The target is an ATP-binding protein from Bacillaceae: MKASIEANIRHPRELRDVRRKYSPYLSKYYGNDQLLVDASITEAVRNAWVHGHHERTDYPVLLKIHFLHKRLLVRIYDHGDGFDWRPYQVTGDVKHWFPSVEDLDESGRGITLMLRVMDVLRYNEKGNECLLMKKYLNQE

The starting design is an 80-residue minibinder: HLTVAEINDRIEKIMDDVFDALEEIAKKSKTKDELRKKGNALIEKTKQFFGKLPLSEESKNLVKNLVKFLEMFVDWQASQ

Modelled complex:
Amino acid sequence: MKASIEANIRHPRELRDVRRKYSPYLSKYYGNDQLLVDASITEAVRNAWVHGHHERTDYPVLLKIHFLHKRLLVRIYDHGDGFDWRPYQVTGDVKHWFPSVEDLDESGRGITLMLRVMDVLRYNEKGNECLLMKKYLNQE
Amino acid sequence: HLTVAEINDRIEKIMDDVFDALEEIAKKSKTKDELRKKGNALIEKTKQFFGKLPLSEESKNLVKNLVKFLEMFVDWQASQ
């Protein structure tokens, strides 16, 4: 069974087809948490499309997924100018930067989810490349 | 006579160990400069190790992709 998945996604809807390929591995390694991990991957792809490509569909978002022996690695790359991710990661708790959830935009709420679910959430300096990493639970 | 799949499995196990080592470097480094120097040195040793092996194009591409993750990890840790 192939443990490395690569896709070019022009619209977040196309993630559905890619999800069929990686969903069995999420089920295997994360069990009850599989939907939260999938939600984190989905949100990262959506951010690349919304912020990097401004909802355009003529440039693909590159998604690379590797299931190693002890961890999941996900890389999302877009061709946009990036975005300022620093307000969402510097403290590790975006909610303390906004008085209420209503003040967070959709990206802020999504990044908060990813920070709570994933072990590593990392953007490059430009903000057009995202790394997600999560270790498997109870994998020795 | 290892298959490509068996070789890729060994690559993935080695890369897991390299990630563990990078996490330890990040934990023990006193400065961002020390972290970056030690992290990049380990990544370079990893690249040199695989660069000397007679890998298929598929296996070379796997190494290239995983090295990119290692580089992003060090850059992130050093930018905190």
């Amino acid at each position: 069974m192939k443990a490395s998945i690569e896709a070019n996604i022009r619209h977040p809807r196309e993630l559905r087809d890619v999800r069929r390929k990686y969903s069995p591995y999420l089920s295997k390694y994360y069990g009850n948490d599989q939907l939260l991990v999938d939600a984190s991957i989905t949100e990262a792809v959506r951010n690349a499309w919304v912020h990097g490509h401004h909802e355009r569909t003529d440039y693909p978002v590159l998604l690379k997924i590797h299931f190693l022996h002890k961890r999941l690695l996900v890389r999302i790359y877009d061709h946009g100018d990036g975005f300022d991710w620093r307000p969402y990661q510097v403290t590790g708790d975006v909610k303390h930067w906004f008085p209420s959830v209503e003040d967070l935009d959709e990206s802020g709420r999504g990044i908060t989810l990813m920070l709570r679910v994933m072990d590593v959430l990392r953007y490059n300096e430009k903000g057009n490349e995202c790394l997600l990493m999560k270790k498997y639970l109870n994998q020795e | 006579h290892l298959t490509v799949a068996e070789i890729n499995d060994r690559i993935e196990k080695i890369m897991d160990d390299v990630f563990d080592a990078l996490e330890e470097i990040a934990k023990k480094s006193k400065t961002k400069d020390e972290l970056r120097k030690k992290g990049n040195a380990l990544i370079e040793k990893t690249k040199q190790f695989f660069g000397k092996l007679p890998l298929s194009e598929e296996s070379k591409n796997l190494v290239k992709n995983l090295v990119k993750f290692l580089e992003m990890f060090v850059d992130w840790q050093a930018s905190q």

The site is a set of target strands and an adjoining loop. Binder helix 1 runs past the target's His69, Lys70 and Arg71, while helix 3 lies across its Leu73, Arg75 and Leu131. All structures and binding outcomes here are computed, and none has been measured.

## Design 1: D17W

The predicted outcome for D17W is essentially no change in affinity. Binder Asp17, on helix 1, forms a salt bridge with target Lys70, whereas tryptophan finds no lasting partner. That bridge appears dispensable. The starting design remains the baseline, the best design so far, on which each new one is built.

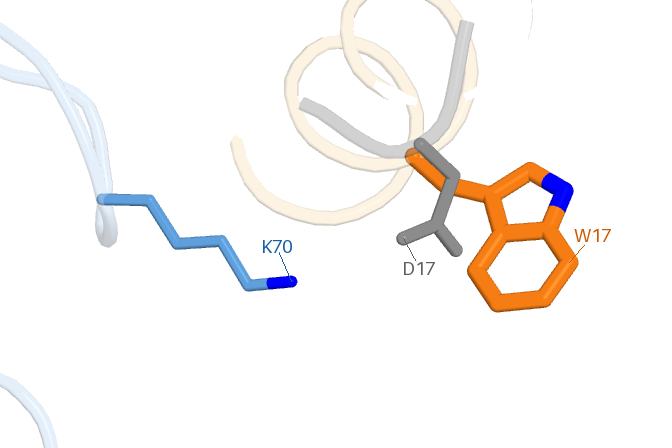
D17W beside target Lys70, with the old side chain gray, the new one orange and target residues blue. Throughout, dashed lines are the polar contacts of just the one model drawn; a bond that most other predictions lack is treated as absent in the text.

## Design 2: K13S

Following K13S, predicted binding is about the same. Lysine and serine at this helix 1 position both rest against target His69, so the long, charged side chain seems to offer little extra. The change is not kept.

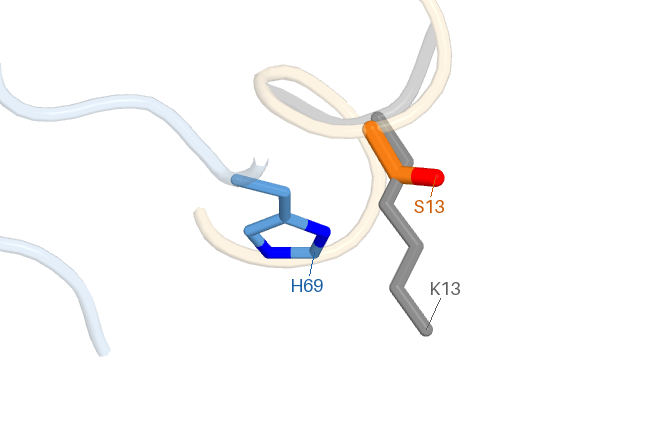
K13S beside target His69.

## Design 3: K68R

Here's the takeaway for K68R: modelled binding improves greatly. Like lysine, arginine on helix 3 pairs with target Glu129 and lies against target Arg75 despite their shared charge. The new contacts arise elsewhere: binder Phe73 meets target Val120 and Met133, and binder Asn65 hydrogen-bonds to target Glu6, although binder Asp17 loses its bridge. Arginine's broad guanidinium group may seat the helix better. K68R enters the baseline.

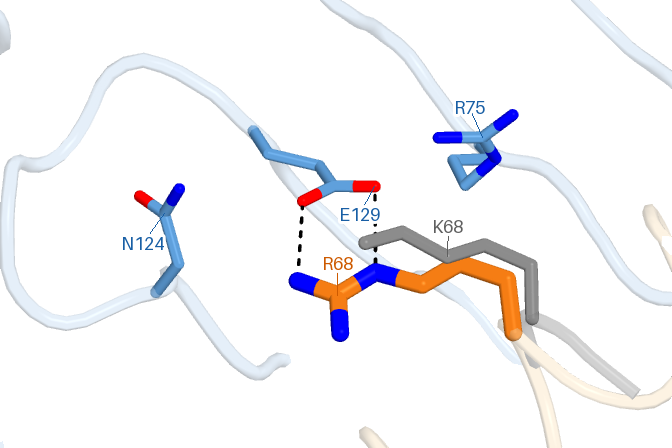
K68R with target Arg75, Asn124 and Glu129.

## Design 4: D20A

With D20A applied, binding is expected to fall sharply. Binder Asp20, on helix 1, forms salt bridges with target Lys70 and Arg71, while alanine only grazes Arg71. Removing an acid from this basic patch probably explains the loss, and the baseline keeps Asp20.

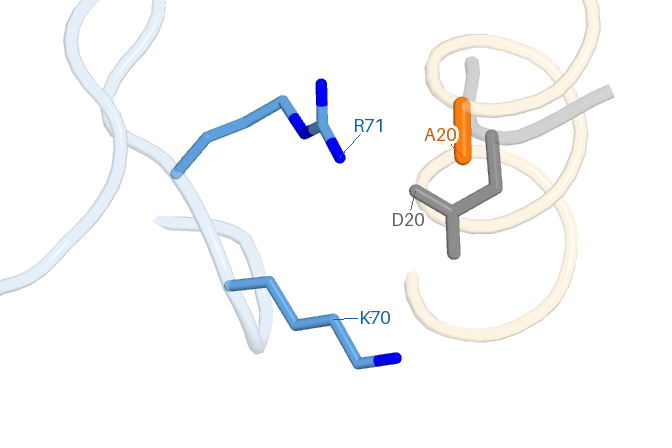
D20A with target Lys70 and Arg71.

## Design 5: K13S and S79W

Carrying K13S and S79W, the binder forms a far weaker predicted interaction than the baseline. Binder Ser13 scarcely reaches target His69. Position 79 trades a faint touch on target Arg122 for contact with target Trp85 and Arg86, while binder Phe73 and Trp76 lose target Val120. The bulky ring may pull helix 3 out of place, but neither change is tested alone on this baseline. Both are dropped.

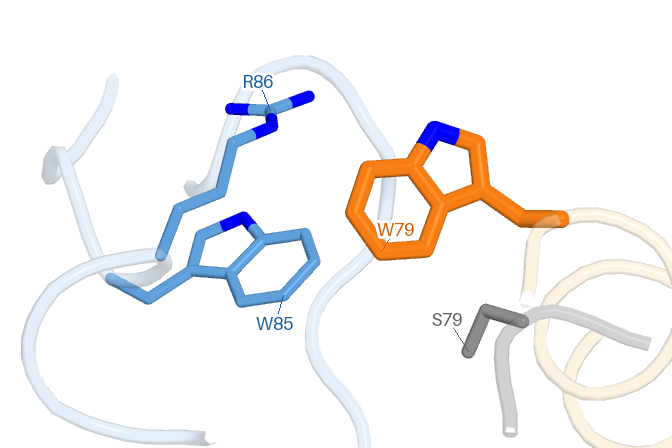
S79W with target Trp85 and Arg86, the old binder overlaid on the new pose.

## Design 6: E12I

The predicted outcome for E12I is a large loss of affinity. Binder Glu12, on helix 1, leans on target Leu68. Isoleucine keeps that contact and adds target His69, so the contacts do not explain the loss. The baseline stands.

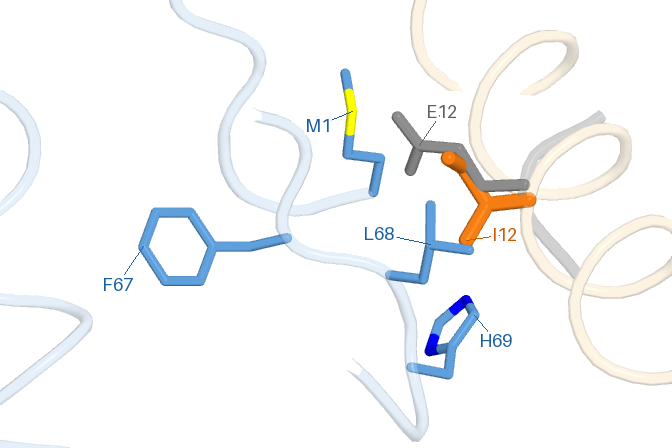
E12I with target Met1, Phe67, Leu68 and His69.

## Design 7: D20K and Q80R

Following D20K and Q80R, computed binding is greatly reduced, and the binder cannot be placed reliably on the target. Lysine at binder position 20 would face target Lys70 and Arg71, plausibly replacing attraction with repulsion. Binder Gln80, at the chain's end, has no stable contact to lose, though its change may also contribute. Neither is kept.

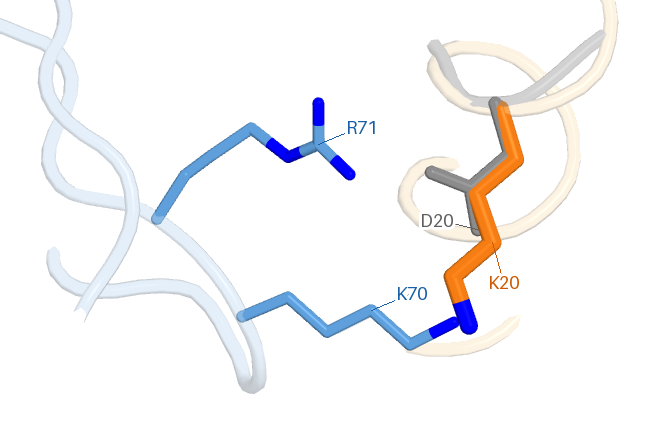
D20K with target Lys70 and Arg71, the variant overlaid on the earlier design's pose.

## Design 8: E12D

For E12D, the takeaway is that predicted binding holds steady. Aspartate preserves both the negative charge and the contact with target Leu68, suggesting that glutamate's extra reach is unnecessary. The baseline is unchanged.

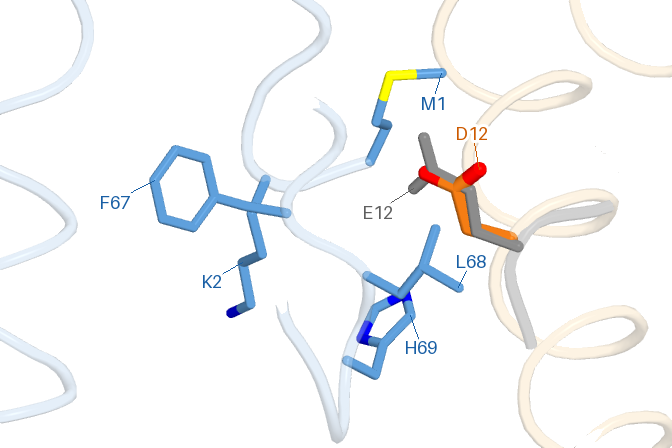
E12D with target Met1, Lys2, Leu68 and His69.

## Design 9: E12N

With E12N applied, modelled binding is reduced. Asparagine still touches target Leu68 and is about the size of the tolerated aspartate, so the difference between those two may lie in charge. The change is set aside.

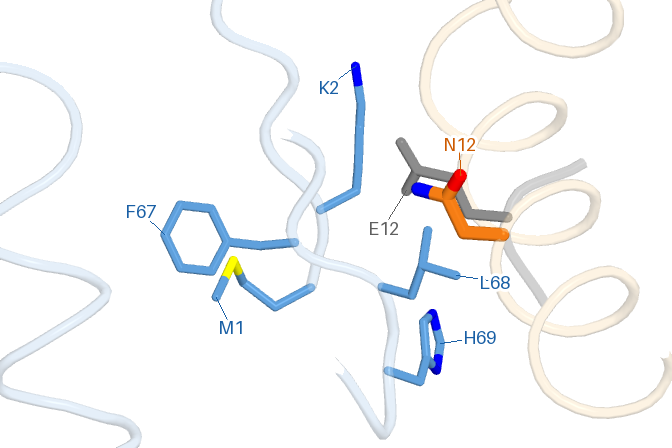
E12N with target Met1, Lys2, Leu68 and His69.

## Design 10: E12Q

Carrying E12Q, the binder is predicted to hold the target much more weakly than the baseline does. Contact with target Leu68 persists, though binder Phe19 loses target Met133. Perhaps a side chain at position 12 carries a cost that a negative charge partly offsets. The baseline stays as it is.

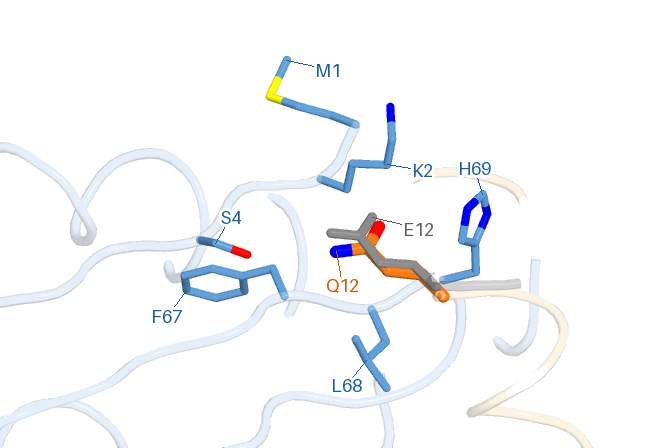
E12Q with target Met1, Lys2, Ser4, Leu68 and His69.

## Design 11: N65E and W76Y

The predicted outcome for N65E with W76Y is a loss of affinity. On helix 3, position 65 exchanges hydrogen bonds to target Glu6 and Lys64 for salt bridges to target Lys64 and Arg75. Binder Tyr76 retains tryptophan's contacts with target Val120 and Arg122 and adds a hydrogen bond to the backbone of target Asp119. These seemingly useful contacts leave the loss unexplained, and neither change can be singled out. Both are discarded.

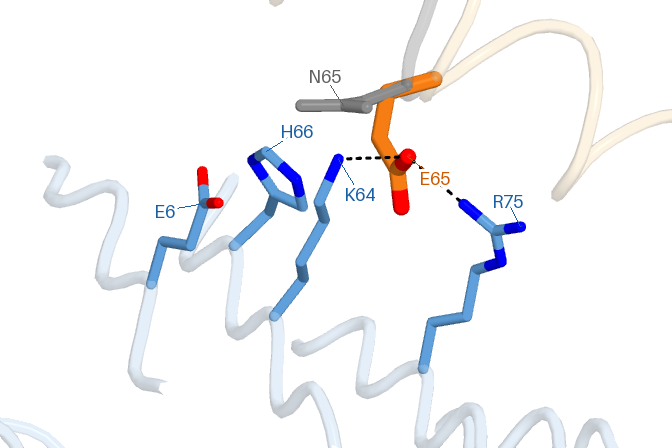
N65E with target Glu6, Lys64, His66 and Arg75.

## Design 12: D75E

Following D75E, computed binding is essentially unaltered. Binder Asp75, on helix 3, only brushes target Arg122, and the longer glutamate settles against it. The closer contact brings no clear benefit, so the change is not adopted.

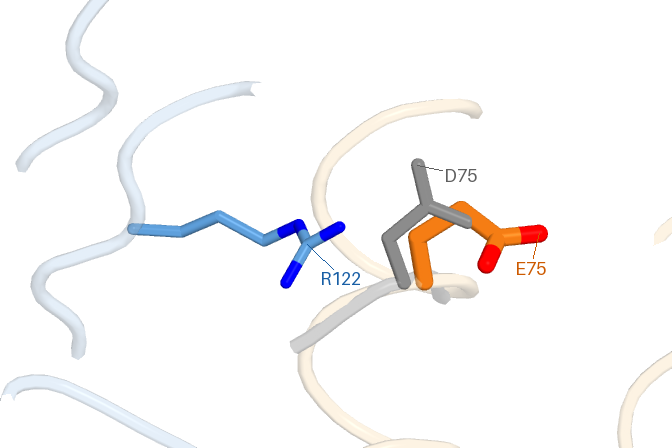
D75E beside target Arg122.

## Design 13: E12G and N65D

Here's the takeaway for E12G with N65D: predicted binding improves. Binder Gly12 makes only glancing contact with target Met1, Leu68 and His69, while nearby binder Asn8 and Asp9 gain backbone hydrogen bonds to Met1. Removing the side chain may make room for the target's N-terminus.

Binder Asp65 gives up asparagine's hydrogen bond to target Glu6, but forms salt bridges with target Lys64 and Arg75 and a hydrogen bond with target His66. This design alone cannot divide the credit. Both changes join the baseline.

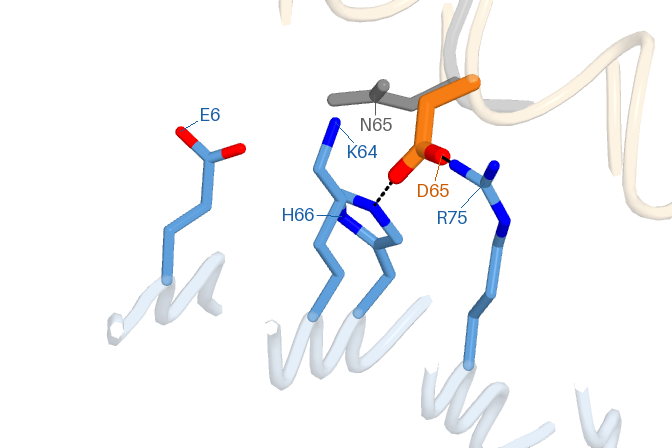
N65D with target Glu6, Lys64, His66 and Arg75.

## Design 14: D65N

With D65N applied, binding is expected to be maintained. Restoring asparagine swaps the salt bridges for the earlier hydrogen bonds to target Glu6 and Lys64. Since either arrangement serves, E12G probably accounts for most of the preceding gain. The baseline keeps Asp65.

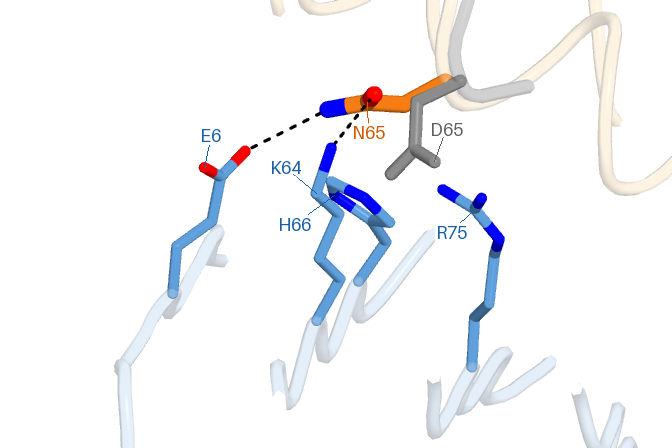
D65N with target Glu6, Lys64, His66 and Arg75.

## Design 15: F69N

Carrying F69N, the binder forms a stronger modelled interaction than the baseline. Binder Phe69, on helix 3, spreads across target His66, Leu73, Val74, Arg75 and Leu131. The smaller asparagine still meets both leucines and hydrogen-bonds to Arg75, which also gains a bond to the backbone of binder Asp65. A polar partner may suit this arginine better than an aromatic ring does. F69N is carried forward.

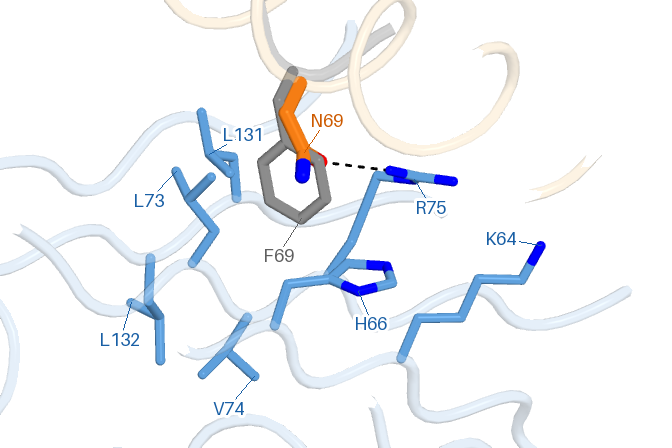
F69N with target His66, Leu73, Val74, Arg75 and Leu131.

## Design 16: D16Y

The predicted outcome for D16Y is a steep loss of affinity. Binder Asp16, on helix 1, hydrogen-bonds to the backbone of target His69 and Lys70 and forms a salt bridge with target Arg71. Tyrosine stays against the loop but makes none of these bonds, and binder Asp20 loses its bridge to Lys70. A compact carboxylate seems to fit this loop, so Asp16 stays.

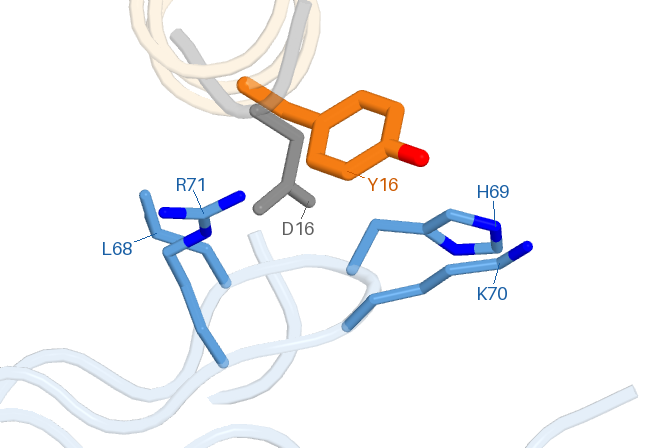
D16Y with target Leu68, His69, Lys70 and Arg71.

## Design 17: D20E

Following D20E, predicted binding is much the same. Glutamate keeps the salt bridge to target Lys70 but not the one to target Arg71. Set beside D20A, this suggests that the negative charge matters more than its exact pairing. The baseline retains Asp20.

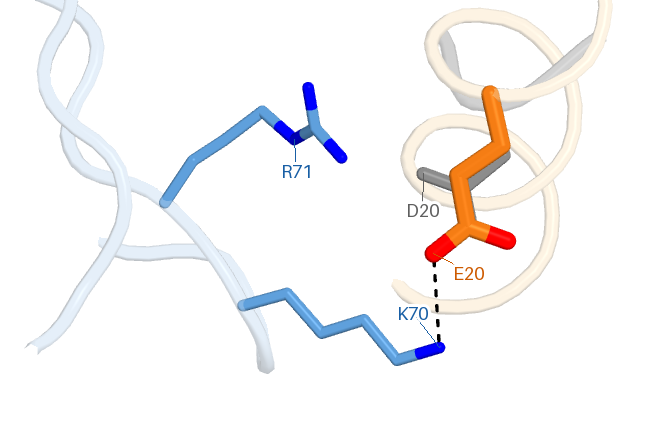
D20E with target Lys70 and Arg71.

## What the predictions favor

The best design overall carries E12G, N65D, K68R and F69N, and is predicted to bind far better than the start, with a confidently modelled interface. Its sequence is: HLTVAEINDRIGKIMDDVFDALEEIAKKSKTKDELRKKGNALIEKTKQFFGKLPLSEESKNLVKDLVRNLEMFVDWQASQ

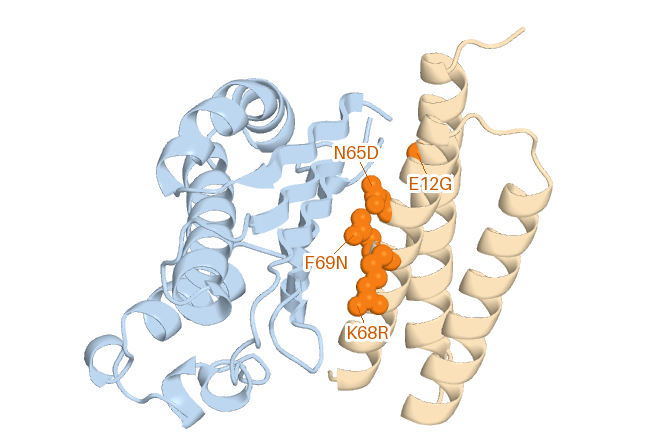
The final complex, with the target pale blue, the binder pale orange and side chains that differ from the start as orange spheres.

On binder helix 1, the predictions favor acids facing target Lys70 and Arg71: aspartate at 16, and aspartate or glutamate at 20. Glycine is preferred at 12, where the neighboring binder backbone can then bond to target Met1.

On helix 3, they favor arginine at 68 beside target Glu129, asparagine at 69 beside target Arg75, and aspartate or asparagine at 65. Binder Phe19, Leu66, Met72, Phe73 and Trp76 supply hydrophobic contact, and binder Glu23 pairs with target Arg71 and Lys135, although none of these is varied alone.

The predictions argue against removing the acid at binder position 16 or 20, and against isoleucine or an amide at 12. They also disfavor the pairs K13S with S79W and N65E with W76Y, even though both create new contacts.